Designing a minibinder against a cyanobacterial DUF1816 protein

How can a pair of helices cover a surface that mixes oily side chains, charged groups and exposed backbone? Burying hydrocarbon is favorable, but polar groups taken out of water need new partners. This is the problem that a DUF1816 domain-containing protein from Cyanophyceae poses for a 73-residue minibinder. All structures and binding effects described here are computed predictions rather than laboratory measurements.

Target sequence: MISLENIEESFMSTLQKLGQAWWIELITDNPWCKYYFGPFVSSHEAQFNLAGYIEDLEQEKAQISAVSIQCCQPKQLTMFED

Starting binder: HISKKELKYIIEKKLLEIMYKVLSKERRILRKKLASGKVSEEEAEEMREIIEEIEEIMKQVIEKMEELEKEAN

Backbone model:
């Protein structure tokens, strides 16, 4: 059994060896979820891809409540809450 | 409304697809740098080690995607 959390840890550790990164932070409602799409080499690259991610989730009937582009190192790429 | 289970599946699958795509891109960049001959042997060894790490993660990503597909059925 492979844990997504372990894959995320390895992915982030390897990315840190490759440099600084930009991320799209996206939050849904009902149910609440926060997650990060990326990484991107610049905020412009993140912005270029943003519409596609929004469209993909809306096609699946997710309710997007917030979106932002950040230069950060997320510790987790997904968070779920009731 | 989308259920928590459905949203979790969609998000996890999408994240795994993104991870694979990002890792494939970084591997390609490193391979091009190695092929260029413009890096020191020390740098080349480091890049080869990172490529191995990338390949292991990509394998785990594929295995997890297959696991999620089975659970959805």
């Amino acid at each position: 059994m492979i844990s997504l959390e372990n894959i995320e840890e390895s992915f982030m550790s390897t990315l840190q060896k490759l440099g600084q990164a930009w991320w799209i932070e996206l939050i849904t409602d009902n149910p609440w979820c926060k997650y990060y799409f990326g990484p991107f080499v610049s905020s412009h690259e993140a912005q270029f891809n943003l519409a596609g991610y929004i469209e993909d989730l809306e096609q699946e009937k997710a309710q997007i409540s917030a979106v932002s582009i950040q230069c950060c190192q997320p510790k987790q790429l997904t968070m779920f809450e009731d | 409304h989308i259920s928590k289970k459905e949203l979790k599946y969609i998000i996890e699958k999408k994240l795994l697809e993104i991870m694979y795509k990002v890792l494939s891109k970084e591997r390609r960049i490193l391979r091009k740098k190695l092929a260029s001959g413009k890096v020191s042997e020390e740098e080349a060894e480091e890049m080869r080690e990172i490529i191995e790490e990338i390949e292991e993660i990509m394998k785990q990503v594929i295995e997890k995607m297959e696991e999620l597909e089975k659970e959805a059925n």

Substitutions are always in the binder. Each trial is made on, and compared with, the best design so far, initially the starting binder.

1. How would E67M change the interaction with the target? Result: It is predicted to change little. In binder helix 2, E67 rests against target M1 and hydrogen-bonds to the backbone of target I2. Methionine only grazes I2, so those contacts seem to contribute little. The starting design stays.

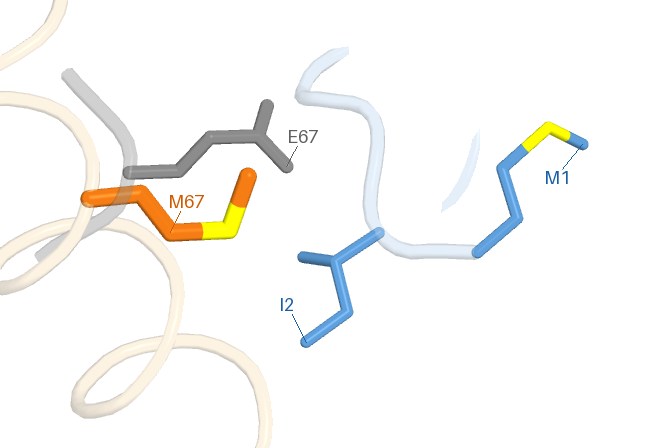
E67M beside target M1 and I2, with the old side chain gray, the new one orange and target residues blue. Dashes in these pictures mark polar contacts in a single prediction; only those that persist from model to model count as bonds in the text.

2. Is it correct to say that I50F outperforms the best design so far? Result: No, predicted binding is on par. On helix 2, isoleucine touches target K17 and L18, while phenylalanine touches target T14 and K17. The ring appears to trade one contact for a comparable one, and is not kept.

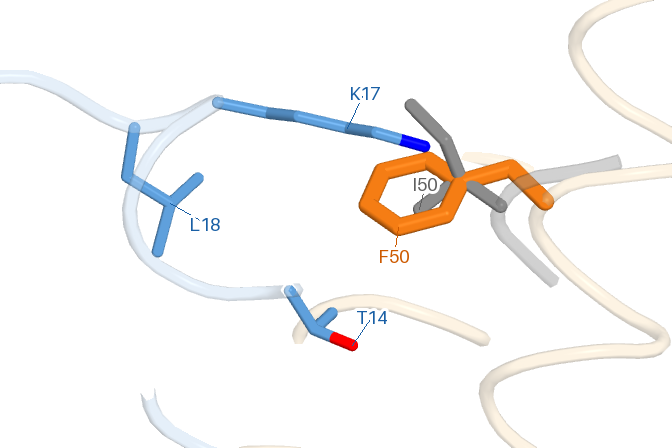
I50F with target T14, K17 and L18.

3. Does I50F+V61W+E67Y enhance affinity, reduce it or leave it alone? Result: It reduces predicted affinity and is dropped. All three helix 2 positions become aromatic, including binder V61, which previously just brushes target I7. The variant cannot be placed reliably on the target, so contacts offer no explanation. Since I50F alone is tolerated, suspicion falls on the other substitutions or the combination.

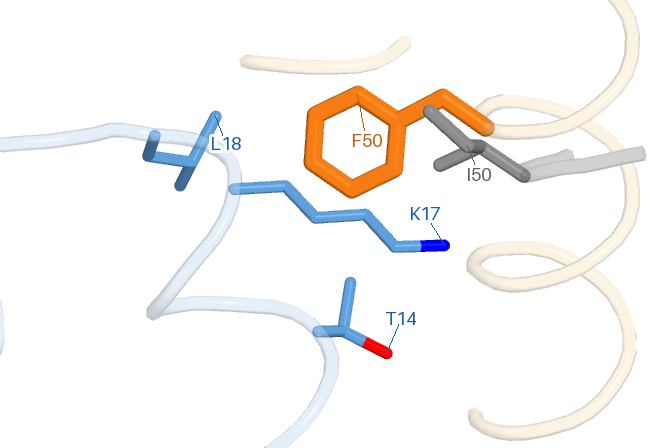
The I50F substitution near target T14, K17 and L18.

4. True or false: would I2V+I18M+E63D boost affinity? Result: False; predicted affinity stays level. Binder V2, in the opening loop, touches target K61. On helix 1, M18 keeps isoleucine's contact with target F37 but exchanges target Y53 for G38. On helix 2, the shorter D63 scarcely reaches target I2. These small changes may balance out, and none is carried forward.

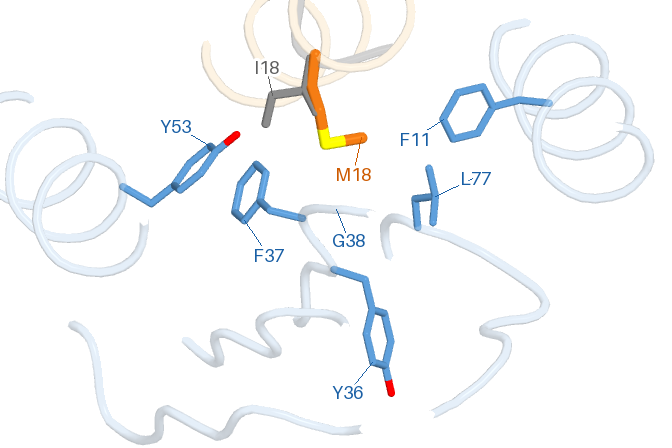
I18M among target F37, G38 and Y53.

5. Does Q60F show enhanced affinity over the best design so far? Result: No, the predictions are comparable. On helix 2, phenylalanine keeps glutamine's contact with target I7 and adds target I2. However, binder E63 and K64 lose their hold on I2, including a backbone hydrogen bond, which may cancel the gain. Q60 stays.

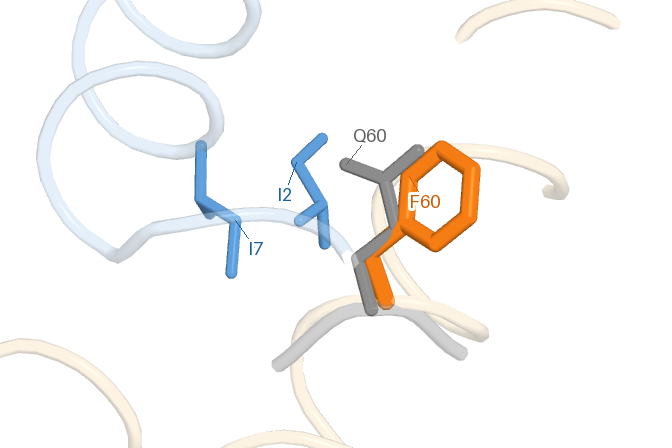
Q60F with target I2 and I7.

6. How would I57L change the interaction? Result: It is expected to stay about as strong. Isoleucine on helix 2 lies against target S10, and leucine also reaches target I7 and F11. The contacts do not explain why this wider hydrophobic coverage brings no benefit. I57 stays.

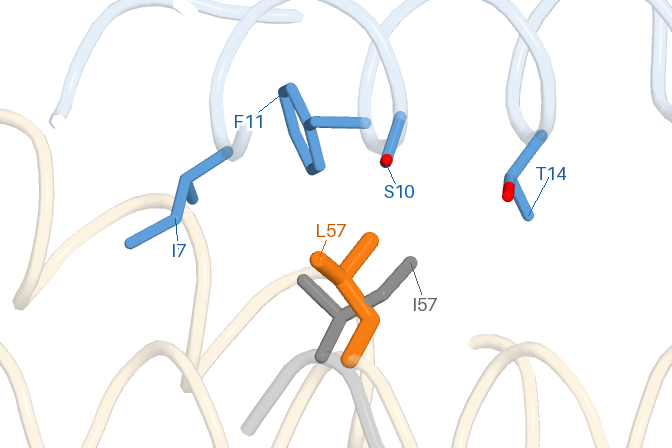
I57L with target I7, S10, F11 and T14.

7. Is it correct to say that L16K+V61W outperforms the best design so far? Result: No, it is predicted to bind far worse and is dropped. Binder L16, on helix 1, ordinarily meets target L4, but the variant has no dependable modelled arrangement. A charge at that oily contact could be costly, as could tryptophan's bulk near target I7. V61W also features in trial 3, though neither trial isolates it.

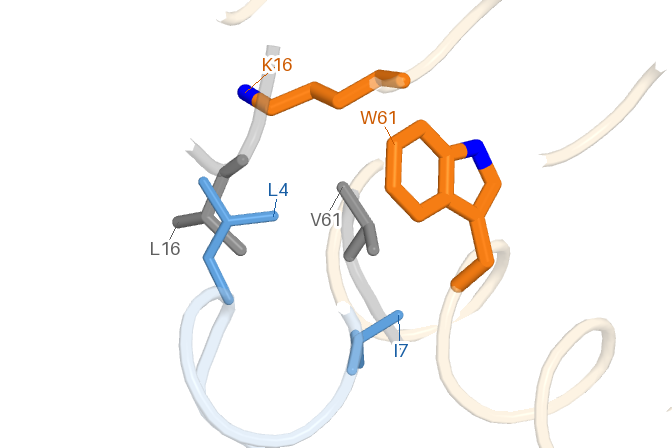
L16K+V61W near target L4 and I7.

8. Is H1Y+S3E+L15D affinity-enhancing, affinity-reducing or affinity-neutral? Result: Neutral, by prediction. In the opening loop, binder H1's hydrogen bond to target N30 disappears, and neither Y1 nor E3 finds a lasting partner. On helix 1, leucine's contact with target L77 gives way to an aspartate near the similarly negative target E8. The binder shifts, which may relieve repulsion, but the contacts do not really explain the tolerance. Nothing is kept.

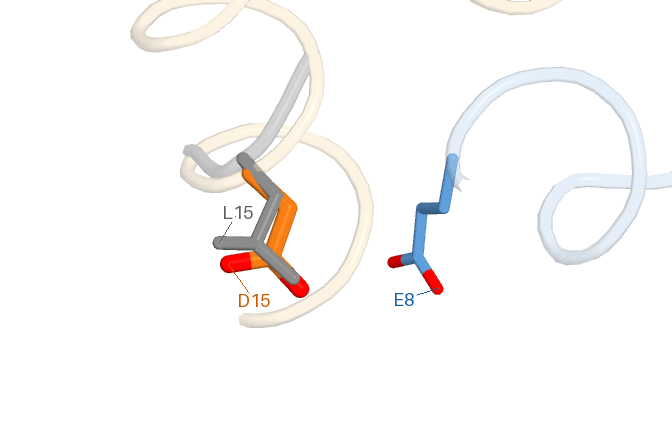
L15D near target E8, with the old binder overlaid on the new pose.

9. True or false: would H1S+E12K+I18N boost affinity? Result: True; predicted affinity rises, and all three are carried forward. Like isoleucine, binder N18 touches target F37, but it also hydrogen-bonds to target Y53 and the backbone of G38. An amide plausibly suits this partly polar spot. Binder K12, also on helix 1, keeps the contact with target L4, and its charge may suit the acidic target. Binder S1 gives up the bond to target N30. The individual contributions cannot be separated.

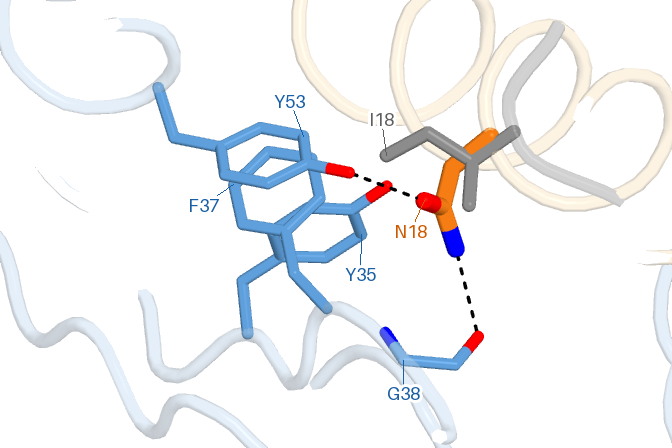
I18N with target Y35, F37, G38 and Y53.

10. Does L15M+K64W show enhanced affinity? Result: Yes, computed affinity is enhanced, and both are kept. Binder M15 retains leucine's current contacts with target L4, E8 and L77, while its backbone gains a hydrogen bond to target Y35. Binder W64 covers target L4 and I7 as lysine does, extends to target M1 and S3, and bonds to the backbone of target I2. Either substitution could account for the gain.

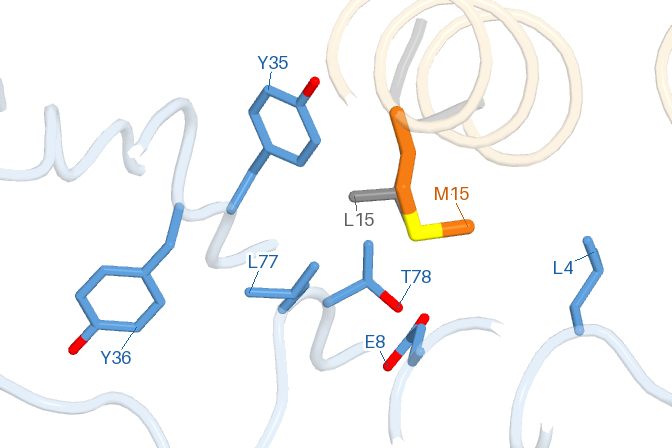
L15M with target L4, E8, Y35 and L77.

11. How would M15S change the interaction? Result: It is predicted to strengthen it, and S15 is kept. Serine only skims target E8, L77 and T78, giving up methionine's packing and the backbone bond to target Y35. Elsewhere, binder L7 gains target C33 and binder I50 leaves target K17. The local contacts do not explain the improvement; perhaps a small residue lets helix 1 settle more comfortably.

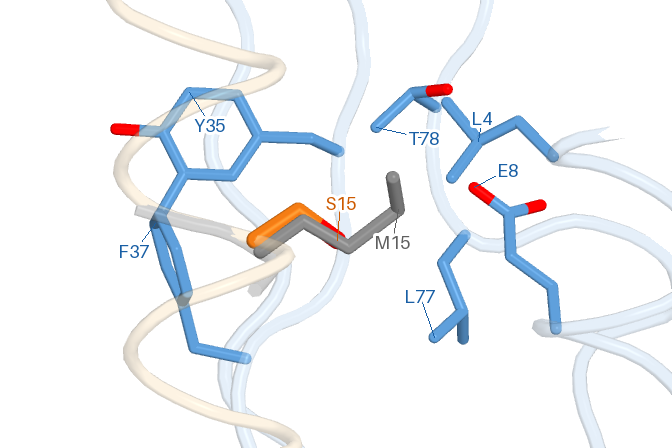
M15S with target E8, Y35, L77 and T78.

12. Is it correct to say that L23M outperforms the best design so far? Result: No, modelled binding is much weaker, so L23 stays. This helix 1 leucine sits against target F11, and methionine also reaches target T14 and L15. Meanwhile, binder V22 and E26 lose target L15, and E26 loses its hydrogen bond to target Q20. The longer, more flexible chain may gain contacts at its neighbors' expense.

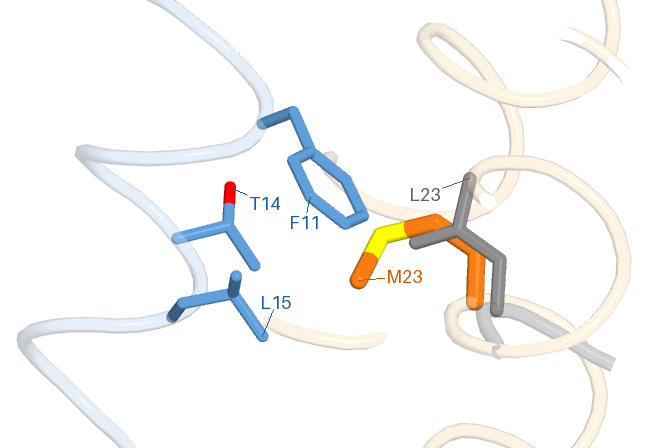
L23M with target F11, T14 and L15.

13. Which describes K25G+E53Y+E63W: affinity-enhancing, affinity-reducing or affinity-neutral? Result: Enhancing, in the prediction, and all three go forward. On helix 2, E53's salt bridge to target K17 and hydrogen bond to target T14 give way to a tyrosine that lies on T14 and bonds to target S13. Binder W63 settles against target M1, which glutamate hardly reaches. On helix 1, G25 gives up a salt bridge to target E45, and N18 loses its bond to target Y53. Aromatic packing may outweigh these losses, but no substitution is tested alone.

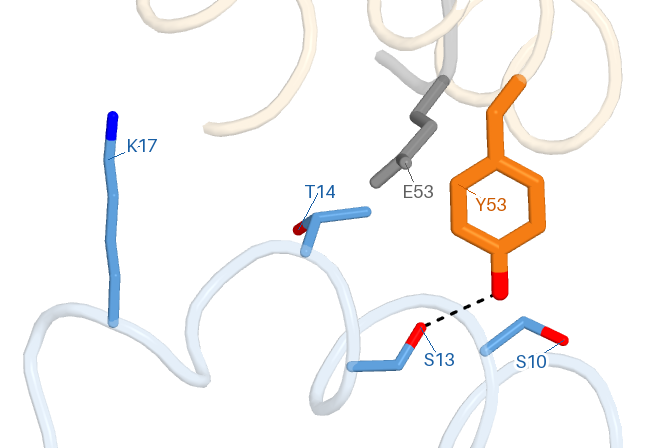
E53Y with target S10, S13, T14 and K17.

14. True or false: would K12Q+N18M+Y53E boost affinity? Result: False; predicted affinity falls sharply, and the set is dropped. Binder Q12 keeps lysine's contacts with target L4 and F80 but lacks its charge. Binder M18 touches target F37 and G38 without asparagine's hydrogen bond to the G38 backbone. Binder E53 regains the salt bridge to target K17 but leaves S13 and T14. Lost hydrogen bonds, lost charge or both could be responsible.

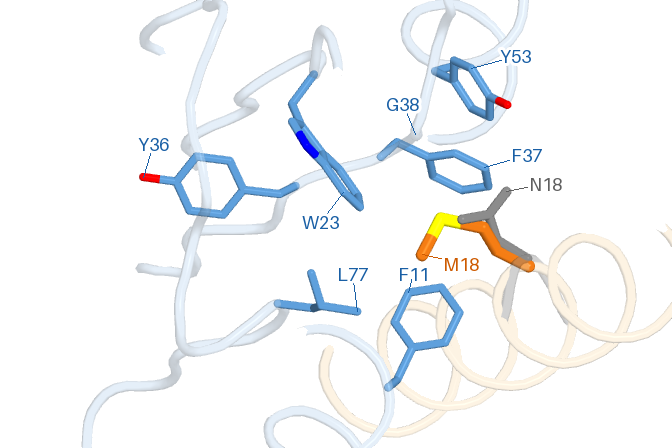
N18M among target F37, G38 and Y53.

15. Does I11L+K12M show enhanced affinity? Result: No, predicted affinity is greatly diminished, and neither is kept. On helix 1, I11 nestles among target C33, Y35, L57, T78 and F80. Leucine retains Y35 and L57 and adds target F37, but loses the rest. Binder position 12 moves from target L4 and F80 to I7, E8 and F11 as the whole binder shifts. Altered branching or lost charge may unseat the helix.

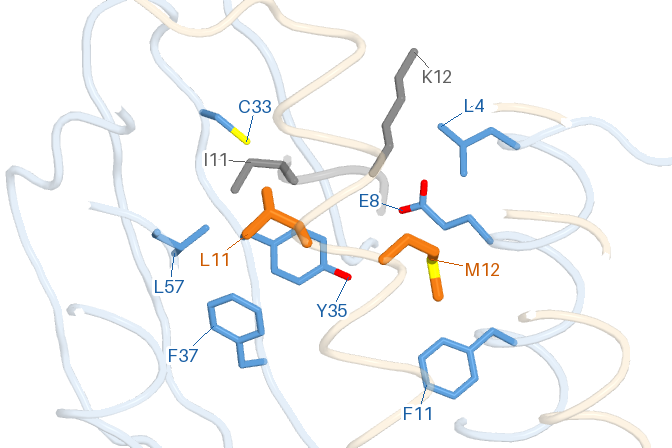
I11L+K12M with target L4, E8, F11, C33, Y35, F37 and L57.

16. How would K12S+K14R+I54L change the interaction? Result: It is predicted to weaken it greatly, so the set is discarded. Beforehand, binder K12 touches target L4 and F80, binder K14 on helix 1 meets target F37 and pairs with D56, and binder I54 on helix 2 grazes target T14. The variant's placement is too uncertain to read new contacts. Serine's short reach or arginine's broader tip might fit poorly.

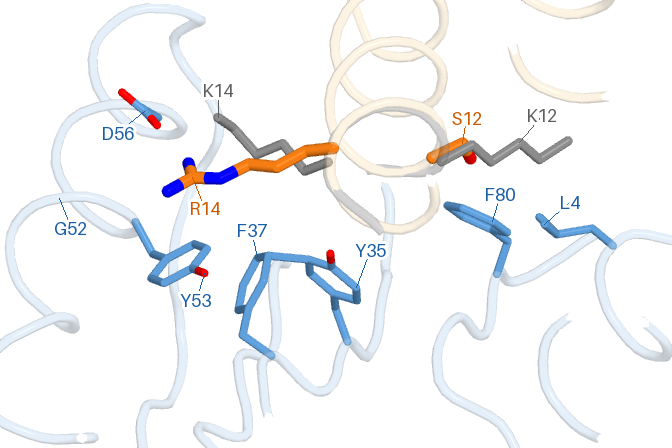
K12S+K14R near target L4, F37, D56 and F80, with the variant overlaid on the earlier design's pose.

17. Is it correct to say that W64K outperforms the best design so far? Result: Yes, it is predicted to bind better and is kept. The restored lysine still touches target L4 and I7, but loses tryptophan's contact with target S3 and bond to the backbone of target I2. Binder L16 gains target I7, which may reflect a closer fit, though the contacts explain little. Tryptophan is unnecessary in this background, whatever its part in trial 10.

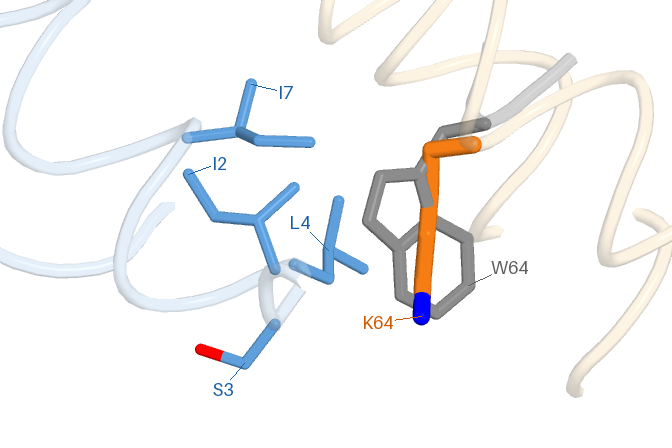
W64K with target I2, S3, L4 and I7.

Which design is best overall? The one from trial 17, which carries H1S+E12K+L15S+I18N+K25G+E53Y+E63W and is predicted to bind far better than the start, with a confidently modelled interface.

Final binder: SISKKELKYIIKKKSLENMYKVLSGERRILRKKLASGKVSEEEAEEMREIIEYIEEIMKQVIWKMEELEKEAN

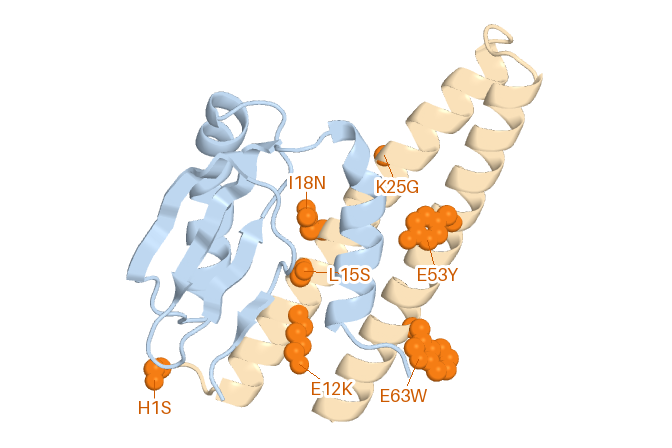
The final complex, with the target pale blue, the binder pale orange and side chains that differ from the start as orange spheres.

What does this target want from a binder? The predictions favor a hydrophobic face on helix 1: I11 against target C33, Y35 and F80, L16 against target L4 and I7, and M19, V22 and L23 around target F11. Alongside it, they favor well-placed polar residues: K14 pairing with target D56, K12 stretching across target L4 and F80, a small S15 beside target Y35, and an N18 amide bonding to the backbone of target G38. On helix 2, they favor an aromatic hydrogen-bonding Y53 at target S13 and T14, while I57, Q60 and K64 suffice to cover the target's N-terminal region. Support for binder I11, K12, K14, L16, N18 and Y53 comes only from contacts and combined substitutions.

The predictions disfavor methionine at binder position 23, the combinations containing V61W, and every tested combination that replaces K12. Extra hydrophobic reach at binder positions 50, 57 and 60 brings no predicted gain, and late in the series serine beats methionine at 15 and lysine beats tryptophan at 64. Overall, they favor side chains that fit with their neighbors over those that simply touch more of the target.